Q: A phenylalanine sits in a loop of ribosome-binding factor A, from the Terrabacteria group. How does this nanobody meet it?

Target: MSIKTKRIASLLMEEISDILQNEVNDSDIRFVTITDCKVDADLTLAQVYCTVLDESKKDKCLHDLNEAKGFIKTELAKRKLEIRRIPDLRFIYDESIEYASRIEKIISEINE

Starting nanobody: QVQLQESGGGLVQAGGSLRLSCTTSGLTSSILNYSWFRQAPGEEREFVGAIARKSGLTDYADSVKGRFTISRDNAKNTFYLQMNSLKTEDTAVYYCAALVRDSGGNGRVYLYWGQGTQVTVSS

The predicted pose of the binder on its target:
Amino acid sequence: MSIKTKRIASLLMEEISDILQNEVNDSDIRFVTITDCKVDADLTLAQVYCTVLDESKKDKCLHDLNEAKGFIKTELAKRKLEIRRIPDLRFIYDESIEYASRIEKIISEINE
Amino acid sequence: QVQLQESGGGLVQAGGSLRLSCTTSGLTSSILNYSWFRQAPGEEREFVGAIARKSGLTDYADSVKGRFTISRDNAKNTFYLQMNSLKTEDTAVYYCAALVRDSGGNGRVYLYWGQGTQVTVSS
Repeated sequence: MSIKTKRIASLLMEEISDILQNEVNDSDIRFVTITDCKVDADLTLAQVYCTVLDESKKDKCLHDLNEAKGFIKTELAKRKLEIRRIPDLRFIYDESIEYASRIEKIISEINE
Repeated sequence: QVQLQESGGGLVQAGGSLRLSCTTSGLTSSILNYSWFRQAPGEEREFVGAIARKSGLTDYADSVKGRFTISRDNAKNTFYLQMNSLKTEDTAVYYCAALVRDSGGNGRVYLYWGQGTQVTVSS
């Protein structure tokens, strides 16, 4: 990604996170955490990576997020972000968060 | 980088109460939420509950809803698990965790873990 699209992706991560915590009524997606965002150069699609702490709710959370993406786009538009347009959203489960935690723990155990 | 340390584990009778504490240090302003997990011998680690650092909103696993309460004290960099009406099936090693956004990198999040504290509920 270019520097410009990286800045837009970071902006979307912050704004979507705030919308989930403060504007969404579904408690099942309030604790969904936005972990990464990849935006194409045309701003047509944002791939929004997310994770949940309660893995038993993973499939329900992804379903609810993708059902709510129209509402989330509307809330993003209300914030009048300085971007050319609001991309379509696709929520994707981020498998990598457990990997990073495992690597850090292994290094600590080896050094202890 | 965030370090976590649990305290307050021990032996308690069924029906009793116990309060766990988790002290956080390091880049604590980057913490998005605090959480508790537990693991019984031979079982997978399971989610217990979480609290958002800023908003204070909570979520709980169905098995502990109504019996356990998570709170935080941002001034002390500490969060708590109040466990009431304890059952023998609550026996486990309890881990605190913090979800942290790496502000210096690509904006990725990491889950940092404490060392664990044993809770044993006897009949």

A: That is target F31, surrounded by binder N33, A50, A52 and D59. Numbering runs sequentially along each chain, without an antibody scheme. Every structure and shift in binding here is computed, not measured.

Q: Binder L57, in CDR2, rests against target R30. What does L57Y do?

A: It ranks about level, so leucine stays. Tyrosine also lies against R30, apparently adding little.

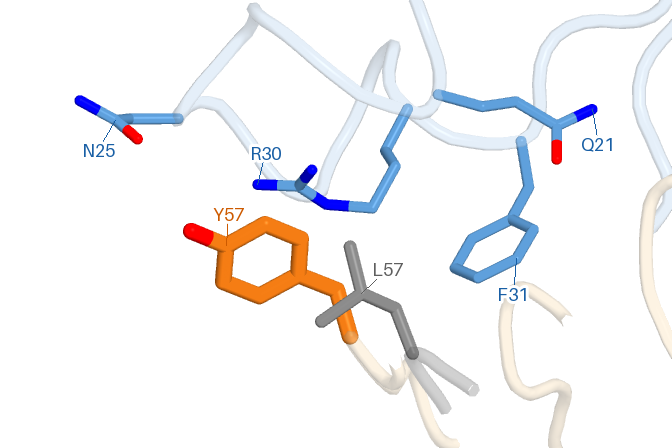
Binder L57Y near target R30 and F31, with the old side chain gray, the new one orange and target residues blue. Throughout, dashed lines are the polar contacts of just the one model drawn; the description keeps to bonds found in a majority of the models.

Q: In CDR3, L99 touches target T33, while S103 has no stable partner. What about L99W with S103R?

A: The pair is expected to reduce affinity and is dropped. W99 reaches target T33, T51, L53 and I97, and R103 forms a salt bridge with target E14, but binder F37 leaves target L53. Added bulk may disturb the existing fit.

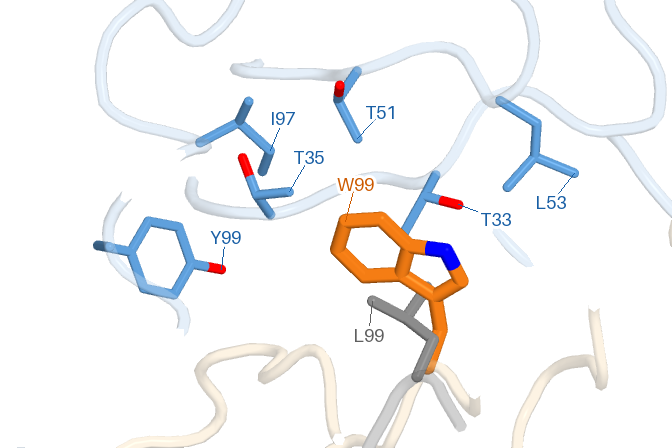
L99W beside target T33, T51, L53 and I97.

Q: Binder A52 lies against target F31. And A52N?

A: The prediction is essentially a tie, and alanine stays. Asparagine keeps that contact while the binder shifts, with gains and losses elsewhere that may cancel.

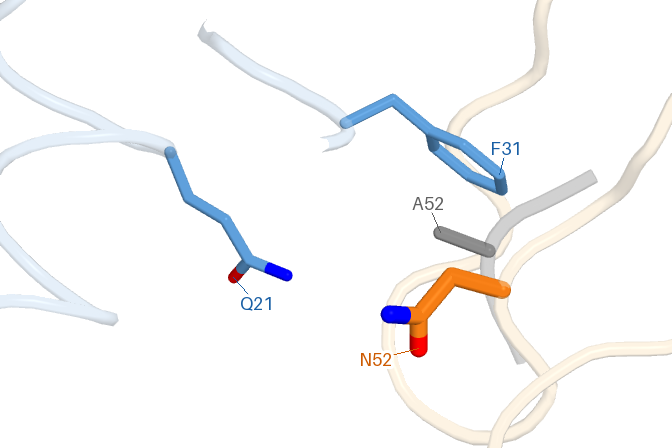
A52N beside target Q21 and F31.

Q: What if L99, against target T33, takes the change L99N?

A: That ranks higher and becomes the best design so far. Asparagine hydrogen-bonds to T33, suggesting that a polar partner suits this threonine.

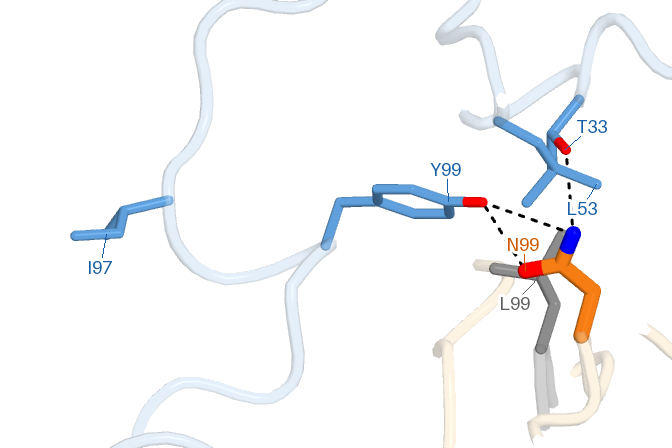
L99N near target T33 and L53.

Q: CDR3's V109 also leans on target T33. How does V109S fare?

A: It is expected to enhance affinity and is kept. Serine only grazes target T33 and I34, while binder S55 gains hydrogen bonds to target Q21 and N22. A smaller residue may let the binder settle differently.

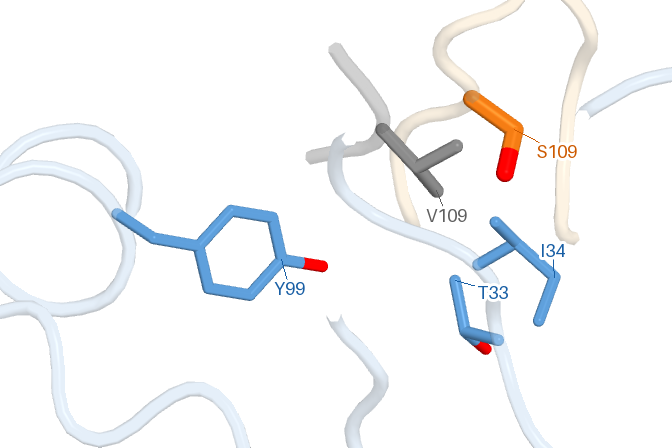
V109S beside target T33 and I34.

Q: L57 touches target R30, and D59 touches target S27 and F31, near the like charge of target D28. What of L57Y with D59V?

A: Together they fall far behind in the prediction and are discarded. Y57 covers target S27, R30 and F31, and V59 retains F31, but bonds to target Q21 and D18 disappear. L57Y was neutral earlier, which casts suspicion on D59V without isolating it.

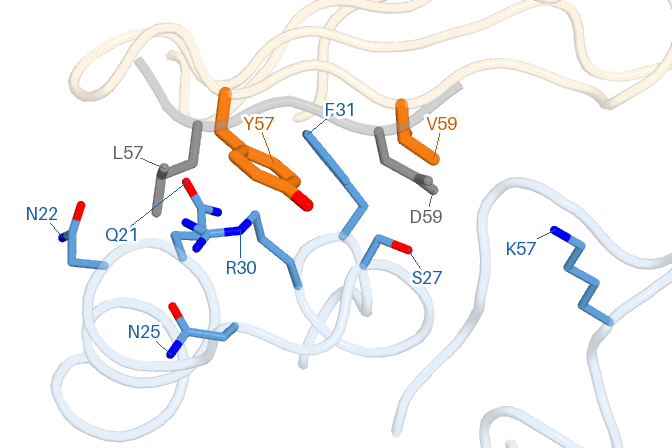
L57Y and D59V near target S27, R30 and F31.

Q: Back at A52, on target F31, what does A52L do?

A: It underperforms in silico, so alanine remains. Leucine adds contacts with target Q21 and R30, but binder N33 and S55 lose hydrogen bonds to Q21, and K54 loses its salt bridge. It probably crowds its neighbours.

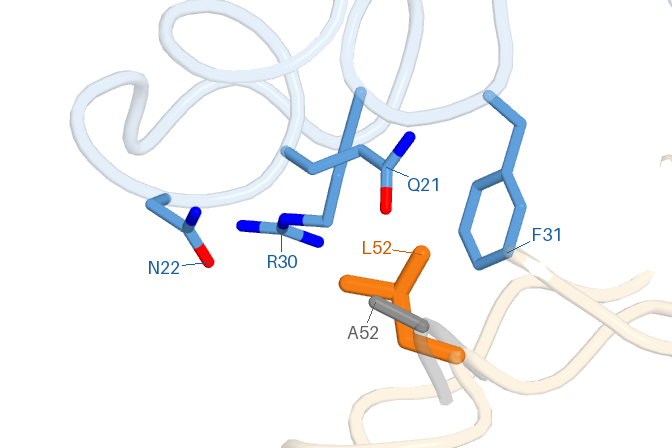
A52L among target Q21, R30 and F31.

Q: Binder K54 pairs with target D18, and L111 touches target L53. What about K54F plus L111F?

A: This design ranks far lower and is set aside. F111 still meets L53, but F54 finds no lasting partner and binder S55 loses its hydrogen bonds. Removing the charge pair may contribute, though the two changes cannot be separated.

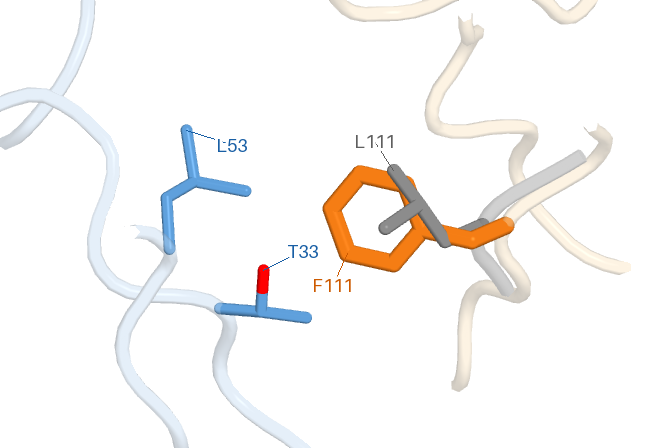
L111F near target T33 and L53.

Q: Binder I51 only brushes target F31. Does I51L matter?

A: It is expected to hurt and is not kept. Leucine is just as peripheral, yet binder D62 loses its salt bridge to target K57. The effect may be indirect, through the shape of CDR2.

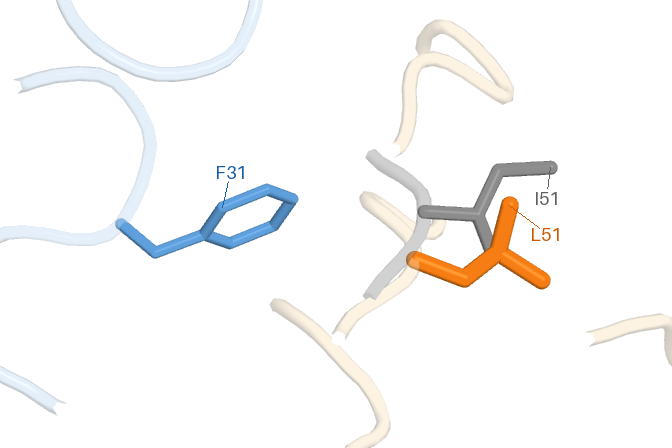
I51L near target F31.

Q: Next door, A50 sits against target F31. And A50G?

A: Glycine comes out behind in the prediction, so alanine stays. G50 hardly reaches F31, binder A52 loses it too, and the D62 salt bridge goes. The methyl group likely helps seat the ring.

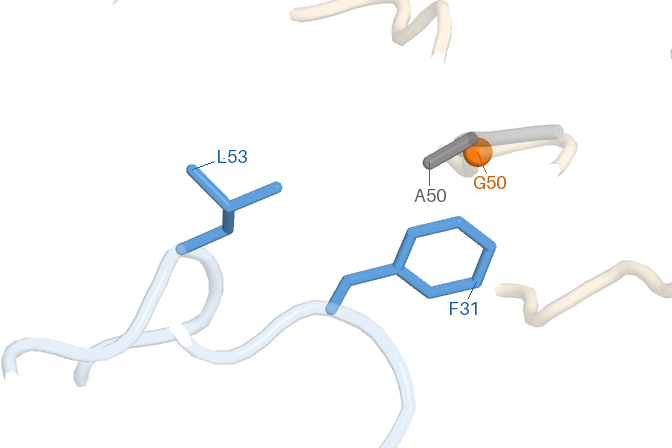
A50G near target F31 and L53.

Q: What about I51P, at that position skimming target F31?

A: It ranks far lower and is dropped. No reliable bound arrangement emerges, perhaps because proline removes a backbone hydrogen-bond donor and distorts the strand carrying A50 and A52.

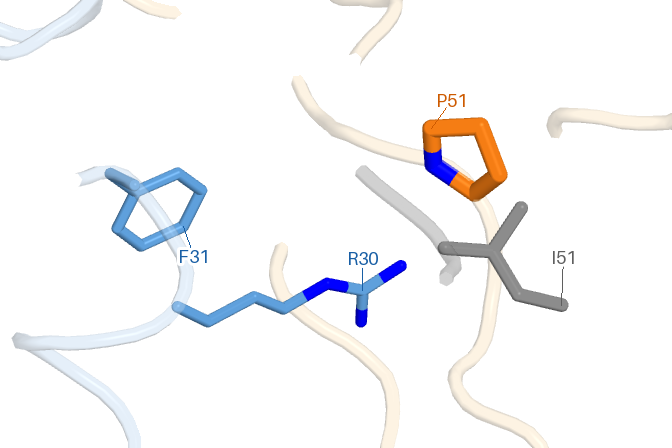
I51P near target R30 and F31.

Q: Binder S109 grazes target T33 and I34, and Y110 grazes target R102. What do S109A and Y110P do?

A: They outperform the best design so far in silico, and both carry forward. A109 keeps the same faint contacts, and P110 has no steady ones. Elsewhere, binder L32 meets target Q21, L57 meets target N25, and the Y60 backbone bonds to target K57, while earlier bonds to Q21 and D18 go. Proline may constrain CDR3 and so reseat the binder.

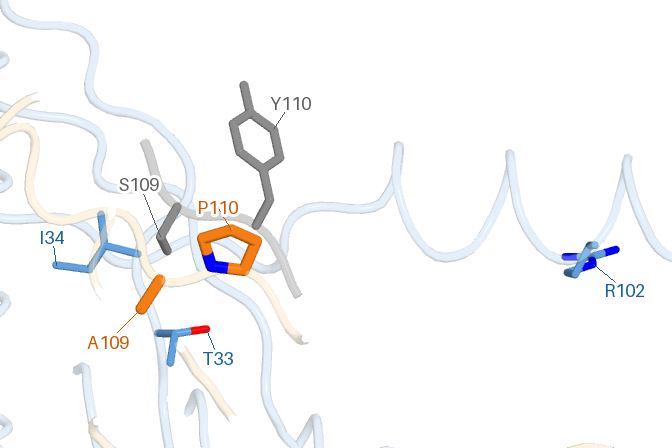
S109A and Y110P near target T33, I34 and R102.

Q: CDR1's N33 hydrogen-bonds to target R30 and touches F31, while A109 skims target T33 and I34. How about N33D with A109V?

A: The combination ranks lower and is left behind. D33 keeps F31 and forms a salt bridge with R30, and V109 skims T33, but binder R108 loses target T35 and D36. Valine may be too bulky, consistent with the earlier gain from replacing it, though either change could be responsible.

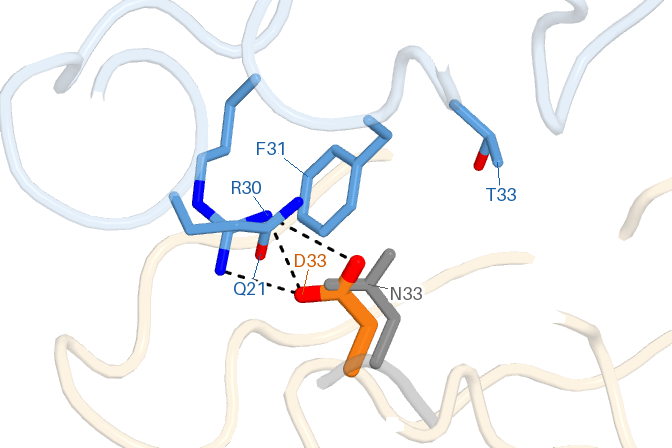
N33D beside target R30 and F31.

Q: A52 still contacts target F31. What does A52L do in this background?

A: It is expected to reduce affinity sharply and is rejected. Leucine touches target Q21 and F31, while binder L32 and N33 lose those respective contacts. Crowding again seems likely.

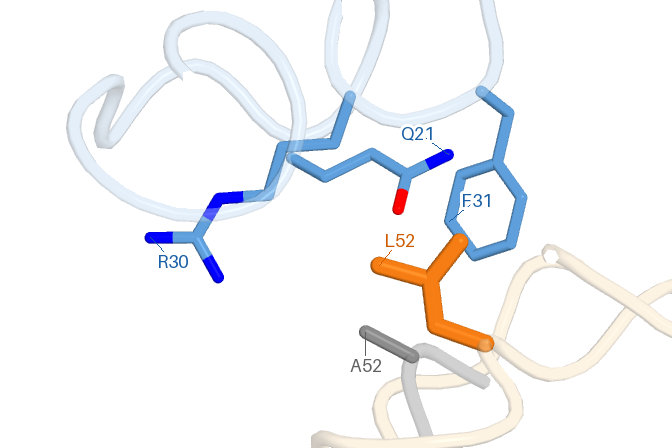
A52L beside target Q21 and F31.

Q: Neither S55 nor P110 of the binder now holds a target contact. What follows from S55T with P110Y?

A: The design comes out far behind in the prediction, and neither is kept. T55 touches target N22 and Y110 has no stable partner, but the binder shifts, losing contacts with target N25, K57 and S17. Losing proline may loosen CDR3.

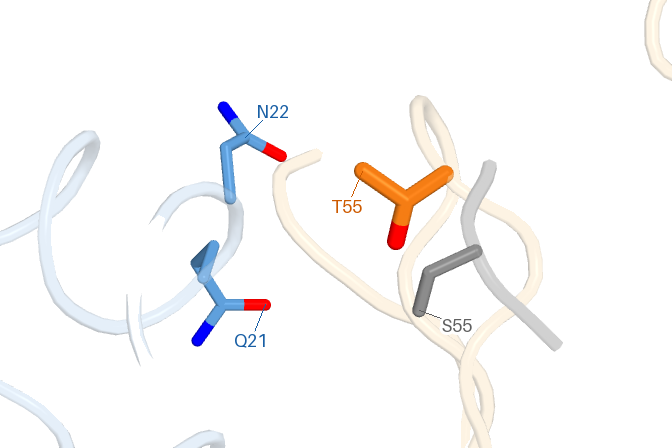
S55T near target Q21 and N22.

Q: And P110Y alone, replacing that partnerless proline?

A: It too ranks far lower, so proline stays. Tyrosine makes no lasting contact, and the binder moves, giving up the L32, L57 and Y60 contacts that arrived with proline. This isolates P110 as important, probably through loop shape.

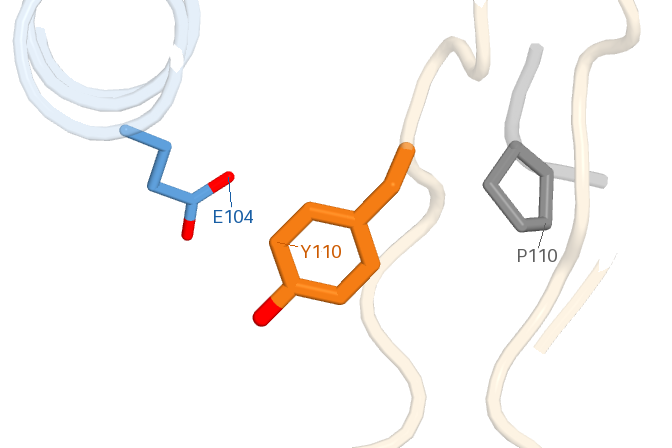
P110Y near target E104.

Q: Binder L32 rests on target Q21, and I51 brushes target F31. What about L32K with I51F?

A: They are expected to hurt greatly and are dropped. K32 only skims target S17 and Q21, and F51 scarcely meets F31. Salt bridges form to target D18 and E14, but contacts with target N25, S27 and K57 go. Lost packing or a distorted CDR2 could explain it.

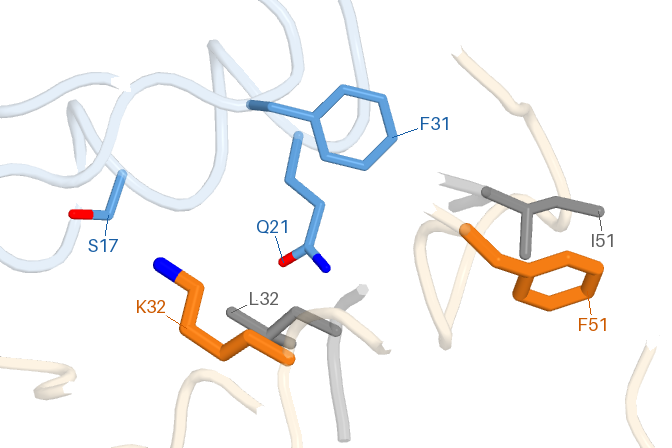
L32K and I51F near target S17, Q21 and F31.

Q: Which design is best overall?

A: The one carrying L99N, V109A and Y110P relative to the start. It ranks far higher than the starting nanobody, with a confidently predicted interface.

Its sequence: QVQLQESGGGLVQAGGSLRLSCTTSGLTSSILNYSWFRQAPGEEREFVGAIARKSGLTDYADSVKGRFTISRDNAKNTFYLQMNSLKTEDTAVYYCAANVRDSGGNGRAPLYWGQGTQVTVSS

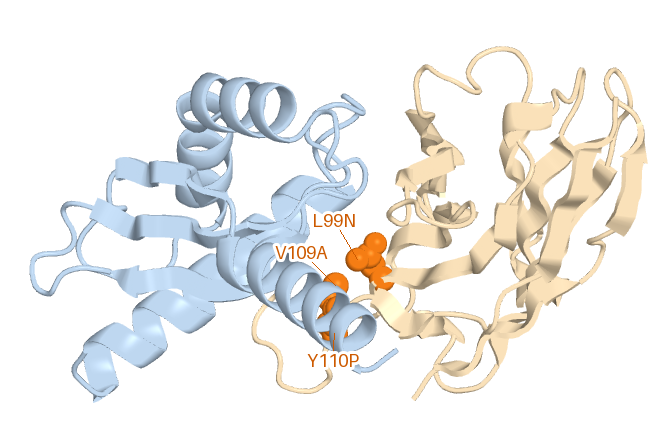
The final complex, with the target pale blue, the binder pale orange and the side chains from L99N, V109A and Y110P as orange spheres.

Q: So what does this target want from a binder?

A: The predictions favor a close fit around target F31, made by alanines at binder 50 and 52, with N33 and D59 alongside and I51 retained. Around it, hydrophobic side chains supply packing: L32 on target Q21, L57 on target N25, S27 and R30, and F47 and L111 on target L53. Binder R108 and D62 provide opposite charges for target D36 and K57.

In CDR3, they favor a small residue at 109, proline at 110 and asparagine at 99, although its hydrogen bond to target T33 does not persist in the final complex. They disfavor leucine at 52, glycine at 50 and replacing I51 or P110. Extra contacts or salt bridges bring no predicted benefit when they come at the cost of this fit.